# Designing a minibinder against a Paenibacillus DinB-like domain-containing protein

Target sequence: MYTKQEKLEAYAEWITFAQSLMDLPEEKWTGPIAEGKWSPRDIVSHIMLWDKYFLENAVCPMAEHRPMTLKNQDFNEFNRDAAAYGLTQSKEALISQTVDARQQLLEVLQNIPEAEYAYKYEDTLSVDEYLLDFYEHDRHHMAQIKGYITATA

Starting binder: MSEIVRIAREVQEEEGAERAYVVSFEDDPRYYVVAVPPGGGQPVVFMFSEDLELLVELDSEDNVFQFLFFLKVMRSRARVIRLDEDGPREV

The two are predicted to dock like this:
Amino acid sequence: MYTKQEKLEAYAEWITFAQSLMDLPEEKWTGPIAEGKWSPRDIVSHIMLWDKYFLENAVCPMAEHRPMTLKNQDFNEFNRDAAAYGLTQSKEALISQTVDARQQLLEVLQNIPEAEYAYKYEDTLSVDEYLLDFYEHDRHHMAQIKGYITATA
Amino acid sequence: MSEIVRIAREVQEEEGAERAYVVSFEDDPRYYVVAVPPGGGQPVVFMFSEDLELLVELDSEDNVFQFLFFLKVMRSRARVIRLDEDGPREV
């Protein structure tokens, strides 16, 4: 069983990874990782905007003991909006934003007592489930980008 | 059987899917039909309005991955009906 600190350290790995992308050349940053796939820019914007969504609508409500406001999303539209947002941002700005969003999530999660991590808010979601699911989500996208960097080096 | 279940069966047949699901979320009147190909390959996901009009097909592997991820996060606030050879069942 992982401790609260171990879970939060794993969740924070996205920060180190995103910062490492600062050295990625612009043509790779904006290039799709494979035909018809997202670019690293799209992926970073995607994770950043989902982090902001879950901070506001799940994690802050958990910490404040108020109702979560999660709603189903139009996934095509949300992801198109994330890609469109990323187009408006420099690499440096977008990396700064995803780091900042994740740091805010970590700060809020740090304030939730470890004993509450298994508590299932509104029979919907626990902190433990959130952290596991987003760890897997992060790893999926990090693997996409890592494979792309390796294949094009 | 609800009308969305009948539509999902038609989608299953049209896609040649081994398995199909109807997914709905609390406080969202829309329906999702998930068609799983034989051998467990990449599913196809269709979104329907409350009036059962096709609104959109999730058009990429990344969008389908995100839907399935979100369903996993929101599982307790979702109703999932599995359609297989021996009929629909809530799971």
């Amino acid at each position: 069983m992982y401790t609260k600190q171990e879970k939060l350290e794993a969740y924070a790995e996205w920060i180190t990874f995103a910062q490492s992308l600062m050295d990625l050349p612009e043509e790779k940053w904006t290039g799709p990782i494979a035909e018809g796939k997202w670019s690293p820019r799209d992926i970073v914007s995607h994770i950043m905007l989902w982090d902001k969504y879950f901070l506001e609508n799940a994690v802050c409500p958990m910490a404040e003991h108020r109702p979560m406001t999660l709603k189903n999303q139009d996934f095509n539209e949300f992801n198109r909006d994330a890609a469109a947002y990323g187009l408006t941002q420099s690499k440096e700005a977008l990396i700064s934003q995803t780091v900042d969003a994740r740091q805010q999530l970590l700060e809020v999660l740090q304030n939730i007592p470890e004993a509450e991590y298994a508590y299932k808010y509104e029979d919907t979601l626990s902190v433990d489930e959130y952290l596991l699911d987003f760890y897997e989500h992060d790893r999926h996208h990090m693997a996409q980008i890592k494979g792309y960097i390796t294949a094009t080096a | 059987m609800s009308e969305i279940v009948r539509i999902a069966r038609e989608v299953q047949e049209e896609e040649g899917a081994e398995r199909a699901y109807v997914v709905s979320f609390e406080d969202d009147p829309r329906y999702y039909v998930v068609a799983v190909p034989p051998g467990g390959g990449q599913p196809v996901v269709f979104m329907f309005s409350e009036d059962l009009e096709l609104l959109v097909e999730l058009d990429s592997e990344d969008n389908v991955f995100q839907f399935l991820f979100f369903l996993k996060v929101m599982r307790s606030r979702a109703r999932v009906i599995r359609l297989d050879e021996d009929g629909p069942r809530e799971v």

All structures and mutation effects described here were computed, not measured in experiments.

## Binder helix 2 and its neighbors

In round 1, F67->M/S76->N/R77->T was predicted to be severely damaging. In the parent sequence, F67 on helix 2 lay against target F75, while binder loop residues S76 and R77 contacted target T124. The variant could not be placed reliably on the target, and the loss could not be traced to one mutation.

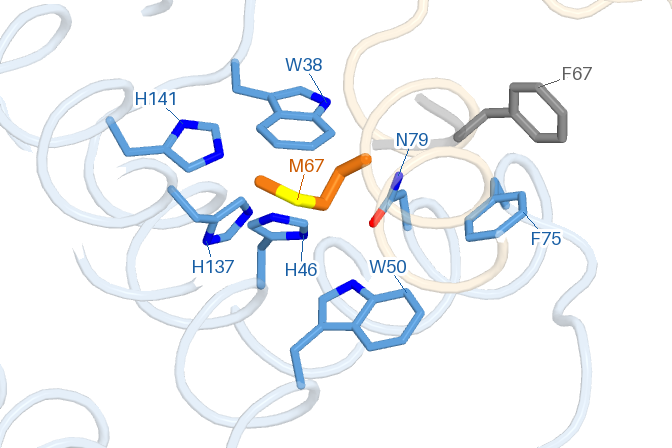
F67->M overlaid on the parent pose near target W50 and F75, with the old side chain gray, the new one orange and target residues blue. Throughout, dashed lines are the polar contacts of just the one model drawn; the text goes by what most predictions agree on, which may be fewer bonds.

Round 2 tested N63->S, and predicted binding was much stronger. On helix 2, serine kept asparagine's hydrogen bonds to target N76 and N79, and added packing and a hydrogen bond to the backbone at target F75. The pose shifted, bringing binder D59 against target N76 and R80, so the shorter side chain probably allowed a closer fit. This became the parent sequence.

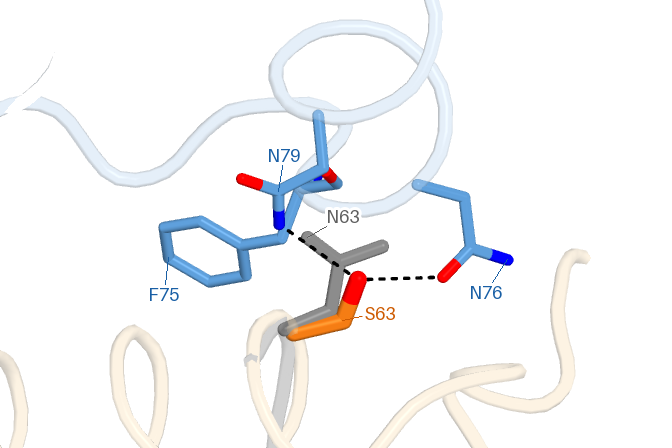
N63->S beside target F75, N76 and N79, with the old binder overlaid on the new pose.

L58->V/D62->P/S76->V, in round 3, was strongly disfavored by the calculation. Binder D62 on helix 2 had hydrogen-bonded to target H46, H137 and H141, which proline could not do. That was a likely cause, although valine at binder position 58 on strand 4 also lost leucine's contact with target F75.

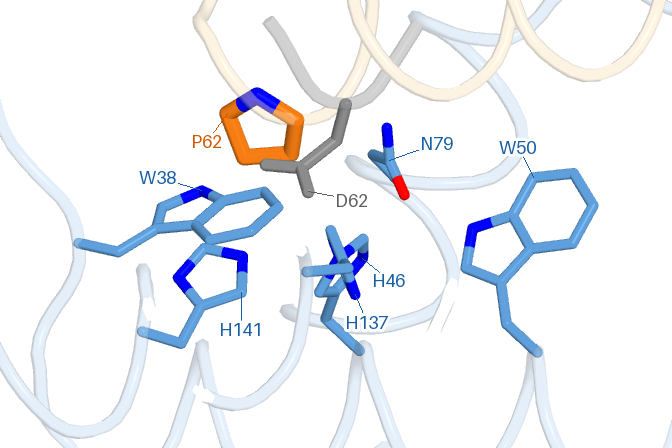
D62->P among target W38, H46, H137 and H141.

Round 4's F67->L was predicted to bind worse. Leucine still touched target F75, but binder S63 lost its hydrogen bond to that residue's backbone. An aromatic ring may have seated the helix better.

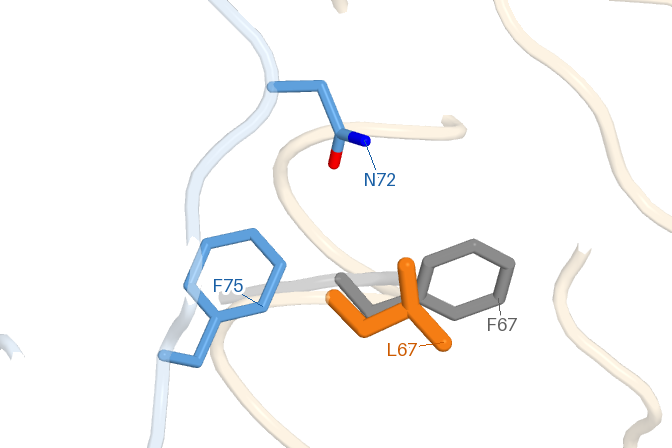
F67->L near target N72 and F75.

E61->R was predicted to be neutral in round 5 and was not kept. This helix 2 position traded a hydrogen bond to target H140 for packing against it, suggesting that its charge mattered little.

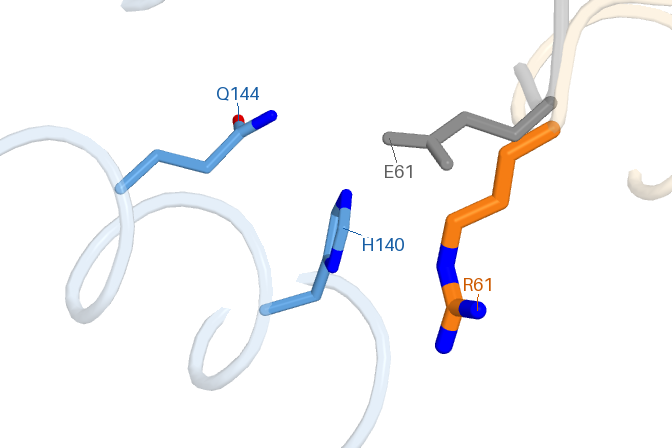
E61->R near target H140 and Q144.

With D28->E/E61->T/F69->A in round 6, predicted binding was far weaker. Binder F69 on helix 2 had filled a hydrophobic patch of target F54, L70, L125, Y130 and F134, whereas alanine reached only F54. Lost packing plausibly dominated, though the bond from binder position 61 to target H140 also disappeared.

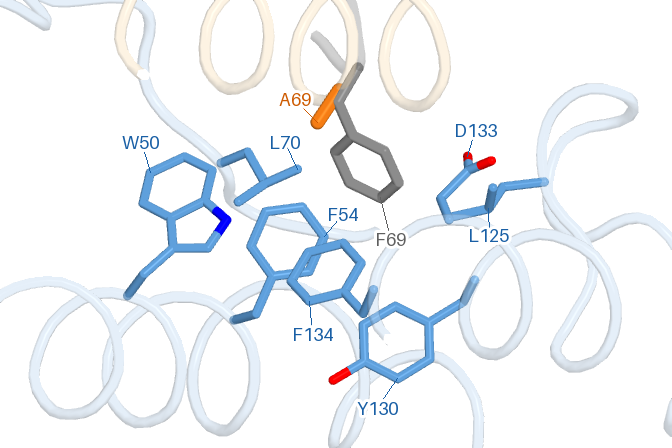
F69->A facing target F54, L125, Y130 and F134.

## The middle and end of helix 2

In round 7, S24->K/E57->I/F70->H was predicted to be beneficial, and all three mutations were carried forward. Binder H70 preserved phenylalanine's packing against target L70, K71, N72 and F75, and its polar ring added a hydrogen bond to N72. Binder position 24 made no lasting contact, and position 57 kept its backbone bond to target N76. Histidine was thus the likeliest contributor, but it was not tested alone.

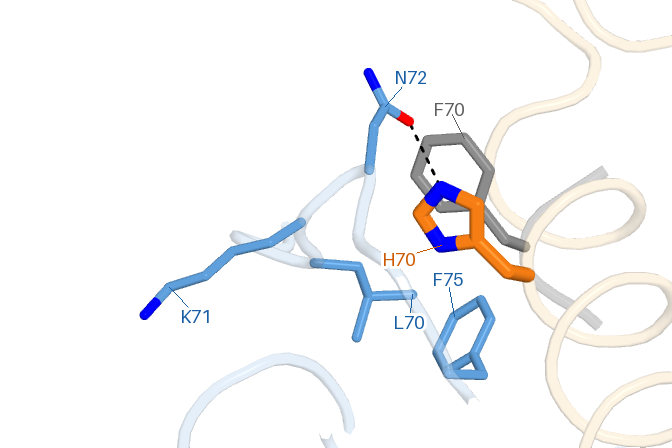
F70->H beside target L70, K71, N72 and F75.

Round 8 combined D62->T/Q66->V/F69->R and was predicted to be highly deleterious. No dependable model of the complex emerged. In the parent sequence, D62 had bonded to the target histidines, Q66 to target N79, and F69 had covered the hydrophobic patch. Disrupting those bonds while putting a charge on a nonpolar surface may explain the result.

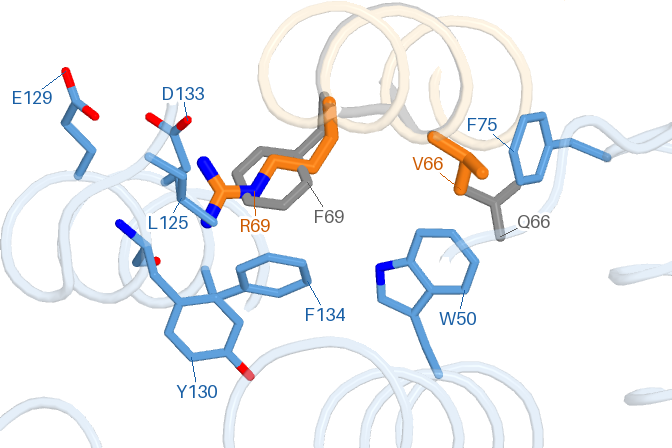
F69->R and Q66->V overlaid on the parent pose near target W50, F75, Y130 and F134.

The calculation favored V73->A in round 9, giving a new parent sequence. Alanine gave up valine's contacts with target M68 and L70 but still met L125 and T124. Binder M74, R75 and R77 gained contacts, so a smaller side chain apparently let the end of the helix settle against the target.

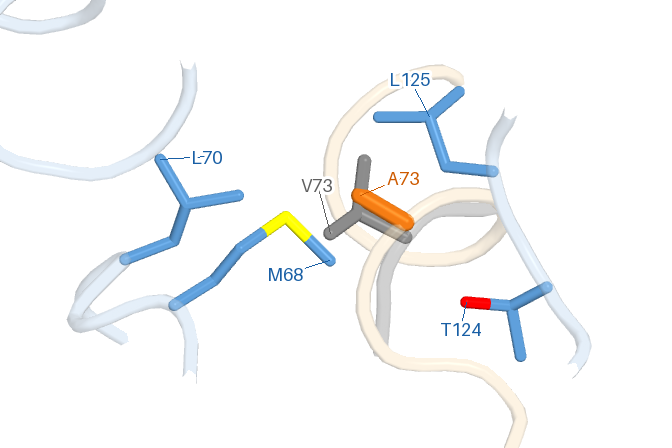
V73->A near target M68, L70, T124 and L125.

E61->Y/H70->D/S76->L, in round 10, was predicted to bind much worse. Of the contacts made by binder H70, aspartate retained only target F75, and its short, charged side chain probably suited this partly nonpolar site poorly. The other two mutations also removed hydrogen bonds, to target H140 and the E122 backbone.

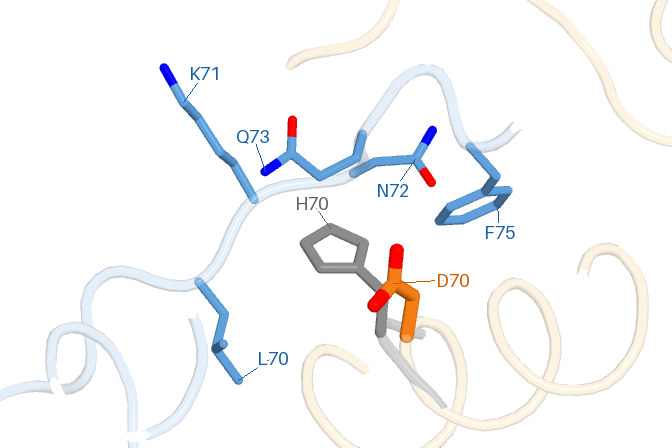
H70->D beside target L70, N72 and F75.

In round 11, F69->L was predicted to be tolerated, but it was not adopted. Leucine covered less of the hydrophobic patch, yet still reached target F54 and F134, which seemed to suffice.

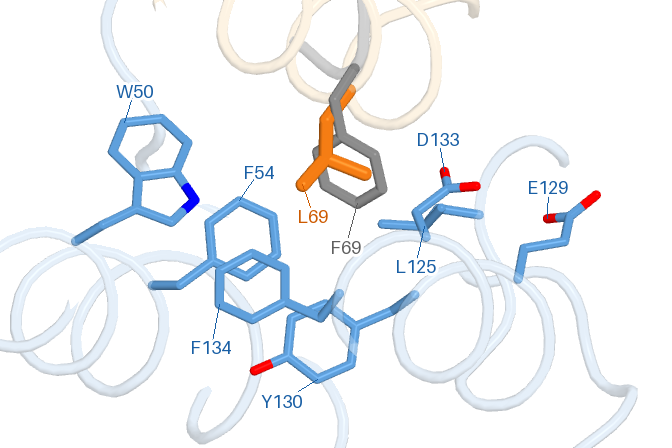
F69->L facing target F54, L125 and F134.

## The binder's sheet and loops

Round 12's E26->N left predicted binding essentially unchanged and was set aside. This binder loop residue had only grazed target N72, so little was lost when asparagine made no lasting contact.

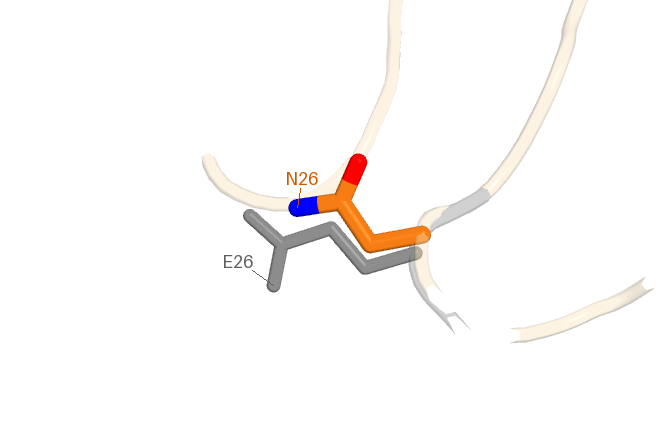
E26->N, with no target residue close enough to be drawn.

V11->I/Q12->K/Y32->N was predicted to be advantageous in round 13 and became the parent sequence. On binder strand 2, Y32 had by now only brushed target N72 and Q73. Asparagine hydrogen-bonded to target N72, and binder M47 gained packing against target Q73 and F75. The two helix 1 mutations made no persistent target contact, which pointed to position 32 without isolating it.

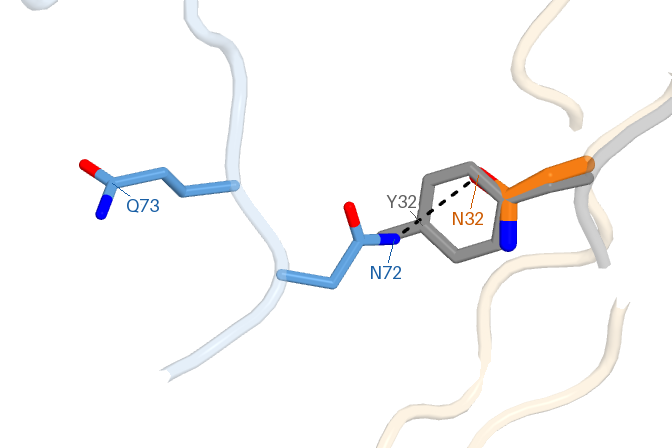
Y32->N near target N72 and Q73.

In round 14, E14->R/Q42->N/V56->T was predicted to be neutral, and the parent sequence stayed. Threonine on strand 4 kept valine's contact with target D74 and added a hydrogen bond to target N76, perhaps merely replacing one to water. The other two positions did not engage the target.

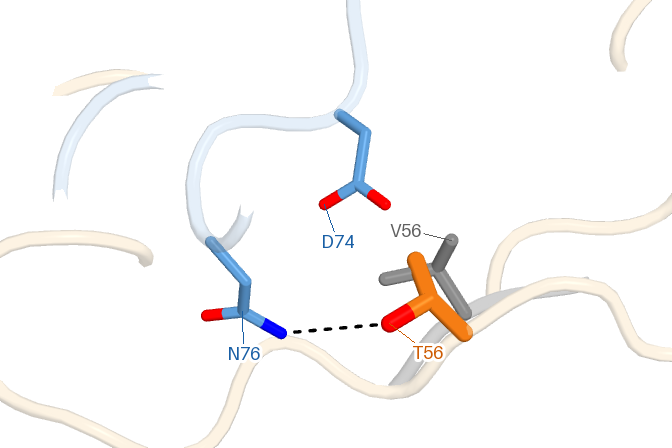
V56->T beside target D74 and N76.

## The hydrophobic patch and the interface edges

The calculation neither favored nor disfavored L58->F/F69->I/K72->Y in round 15, and it was not retained. Binder F58 additionally reached target D74, while binder I69 touched only target D133 and F134. On helix 2, tyrosine replaced lysine's salt bridge to target D133 with hydrogen bonds to target K120, T124 and E129. Gains and losses may have cancelled.

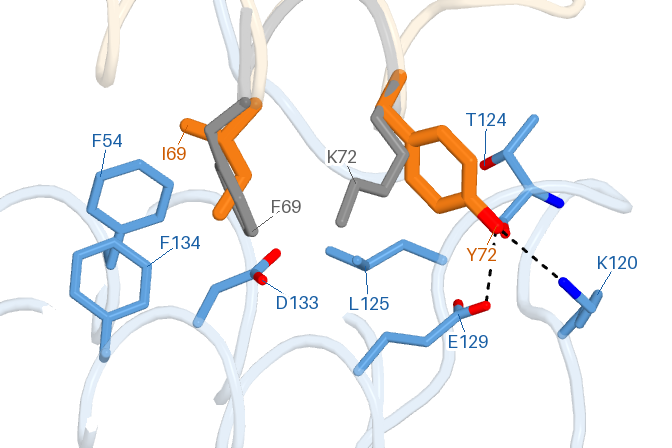
F69->I and K72->Y near target K120, E129, D133 and F134.

D28->N, in round 16, was predicted to bind about equally well and was not kept. Both side chains hydrogen-bonded to target N72, asparagine to its backbone, so this binder loop position seemed not to need a charge.

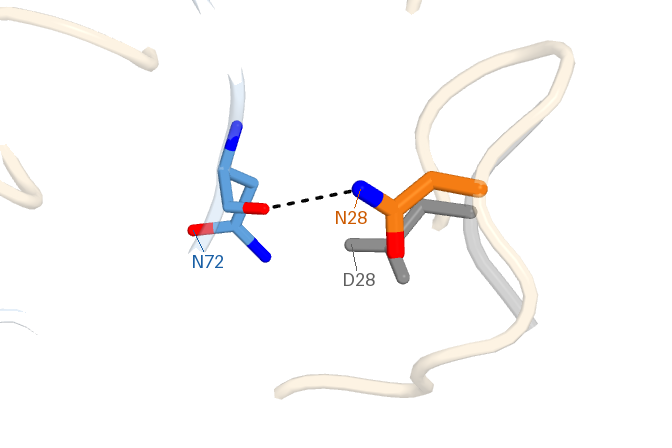
D28->N beside target N72.

Round 17 tested M74->S, which was predicted to be tolerated but was not carried forward. Serine, late in helix 2, lost methionine's packing against target L70 and K71. Binder H70 picked up contact with target K71, possibly compensating.

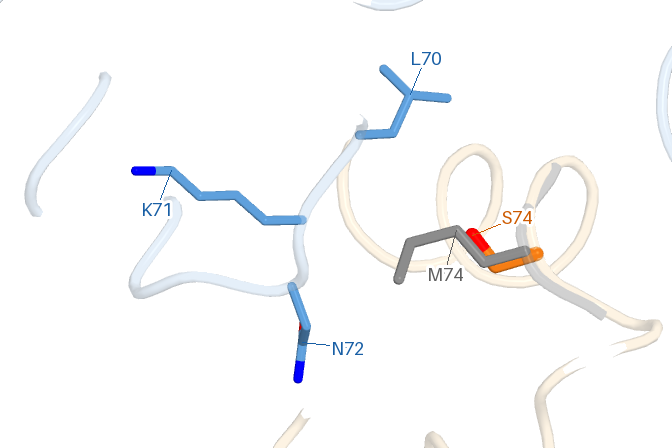
M74->S near target L70, K71 and N72.

## The whole interface

The best design came from round 13 and was predicted to bind far better than the start. It carried V11->I/Q12->K/S24->K/Y32->N/E57->I/N63->S/F70->H/V73->A.

Final binder: MSEIVRIAREIKEEEGAERAYVVKFEDDPRYNVVAVPPGGGQPVVFMFSEDLELLVILDSEDSVFQFLFHLKAMRSRARVIRLDEDGPREV

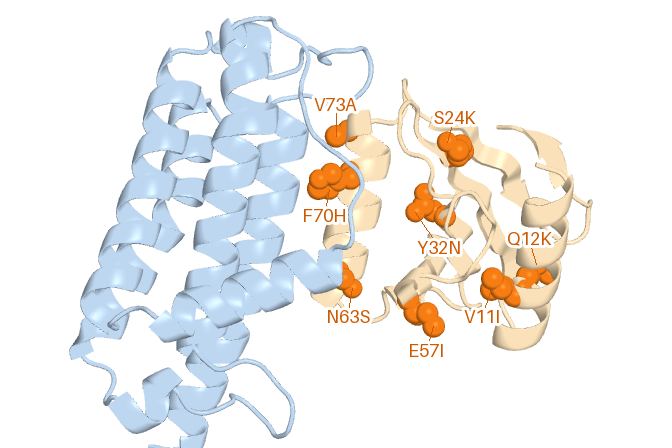
The final complex, with the target pale blue, the binder pale orange and side chains that differ from the start as orange spheres.

The predictions favored an interface carried by binder helix 2, with D62 bonded to the target histidines, Q66 against target W50, an aromatic residue at 67 against target F75, and phenylalanine or leucine at 69 on the hydrophobic patch. Single mutations supported small side chains at binder positions 63 and 73, namely serine and alanine. Combined mutations suggested histidine at binder position 70, which finally hydrogen-bonded to target Y53, and asparagine at 32, facing target N72. Binder positions 26, 28, 56, 61 and 74 allowed some variation.

The calculation disfavored leucine at binder position 67, along with combinations that removed D62, put alanine or arginine at 69, or placed aspartate at 70.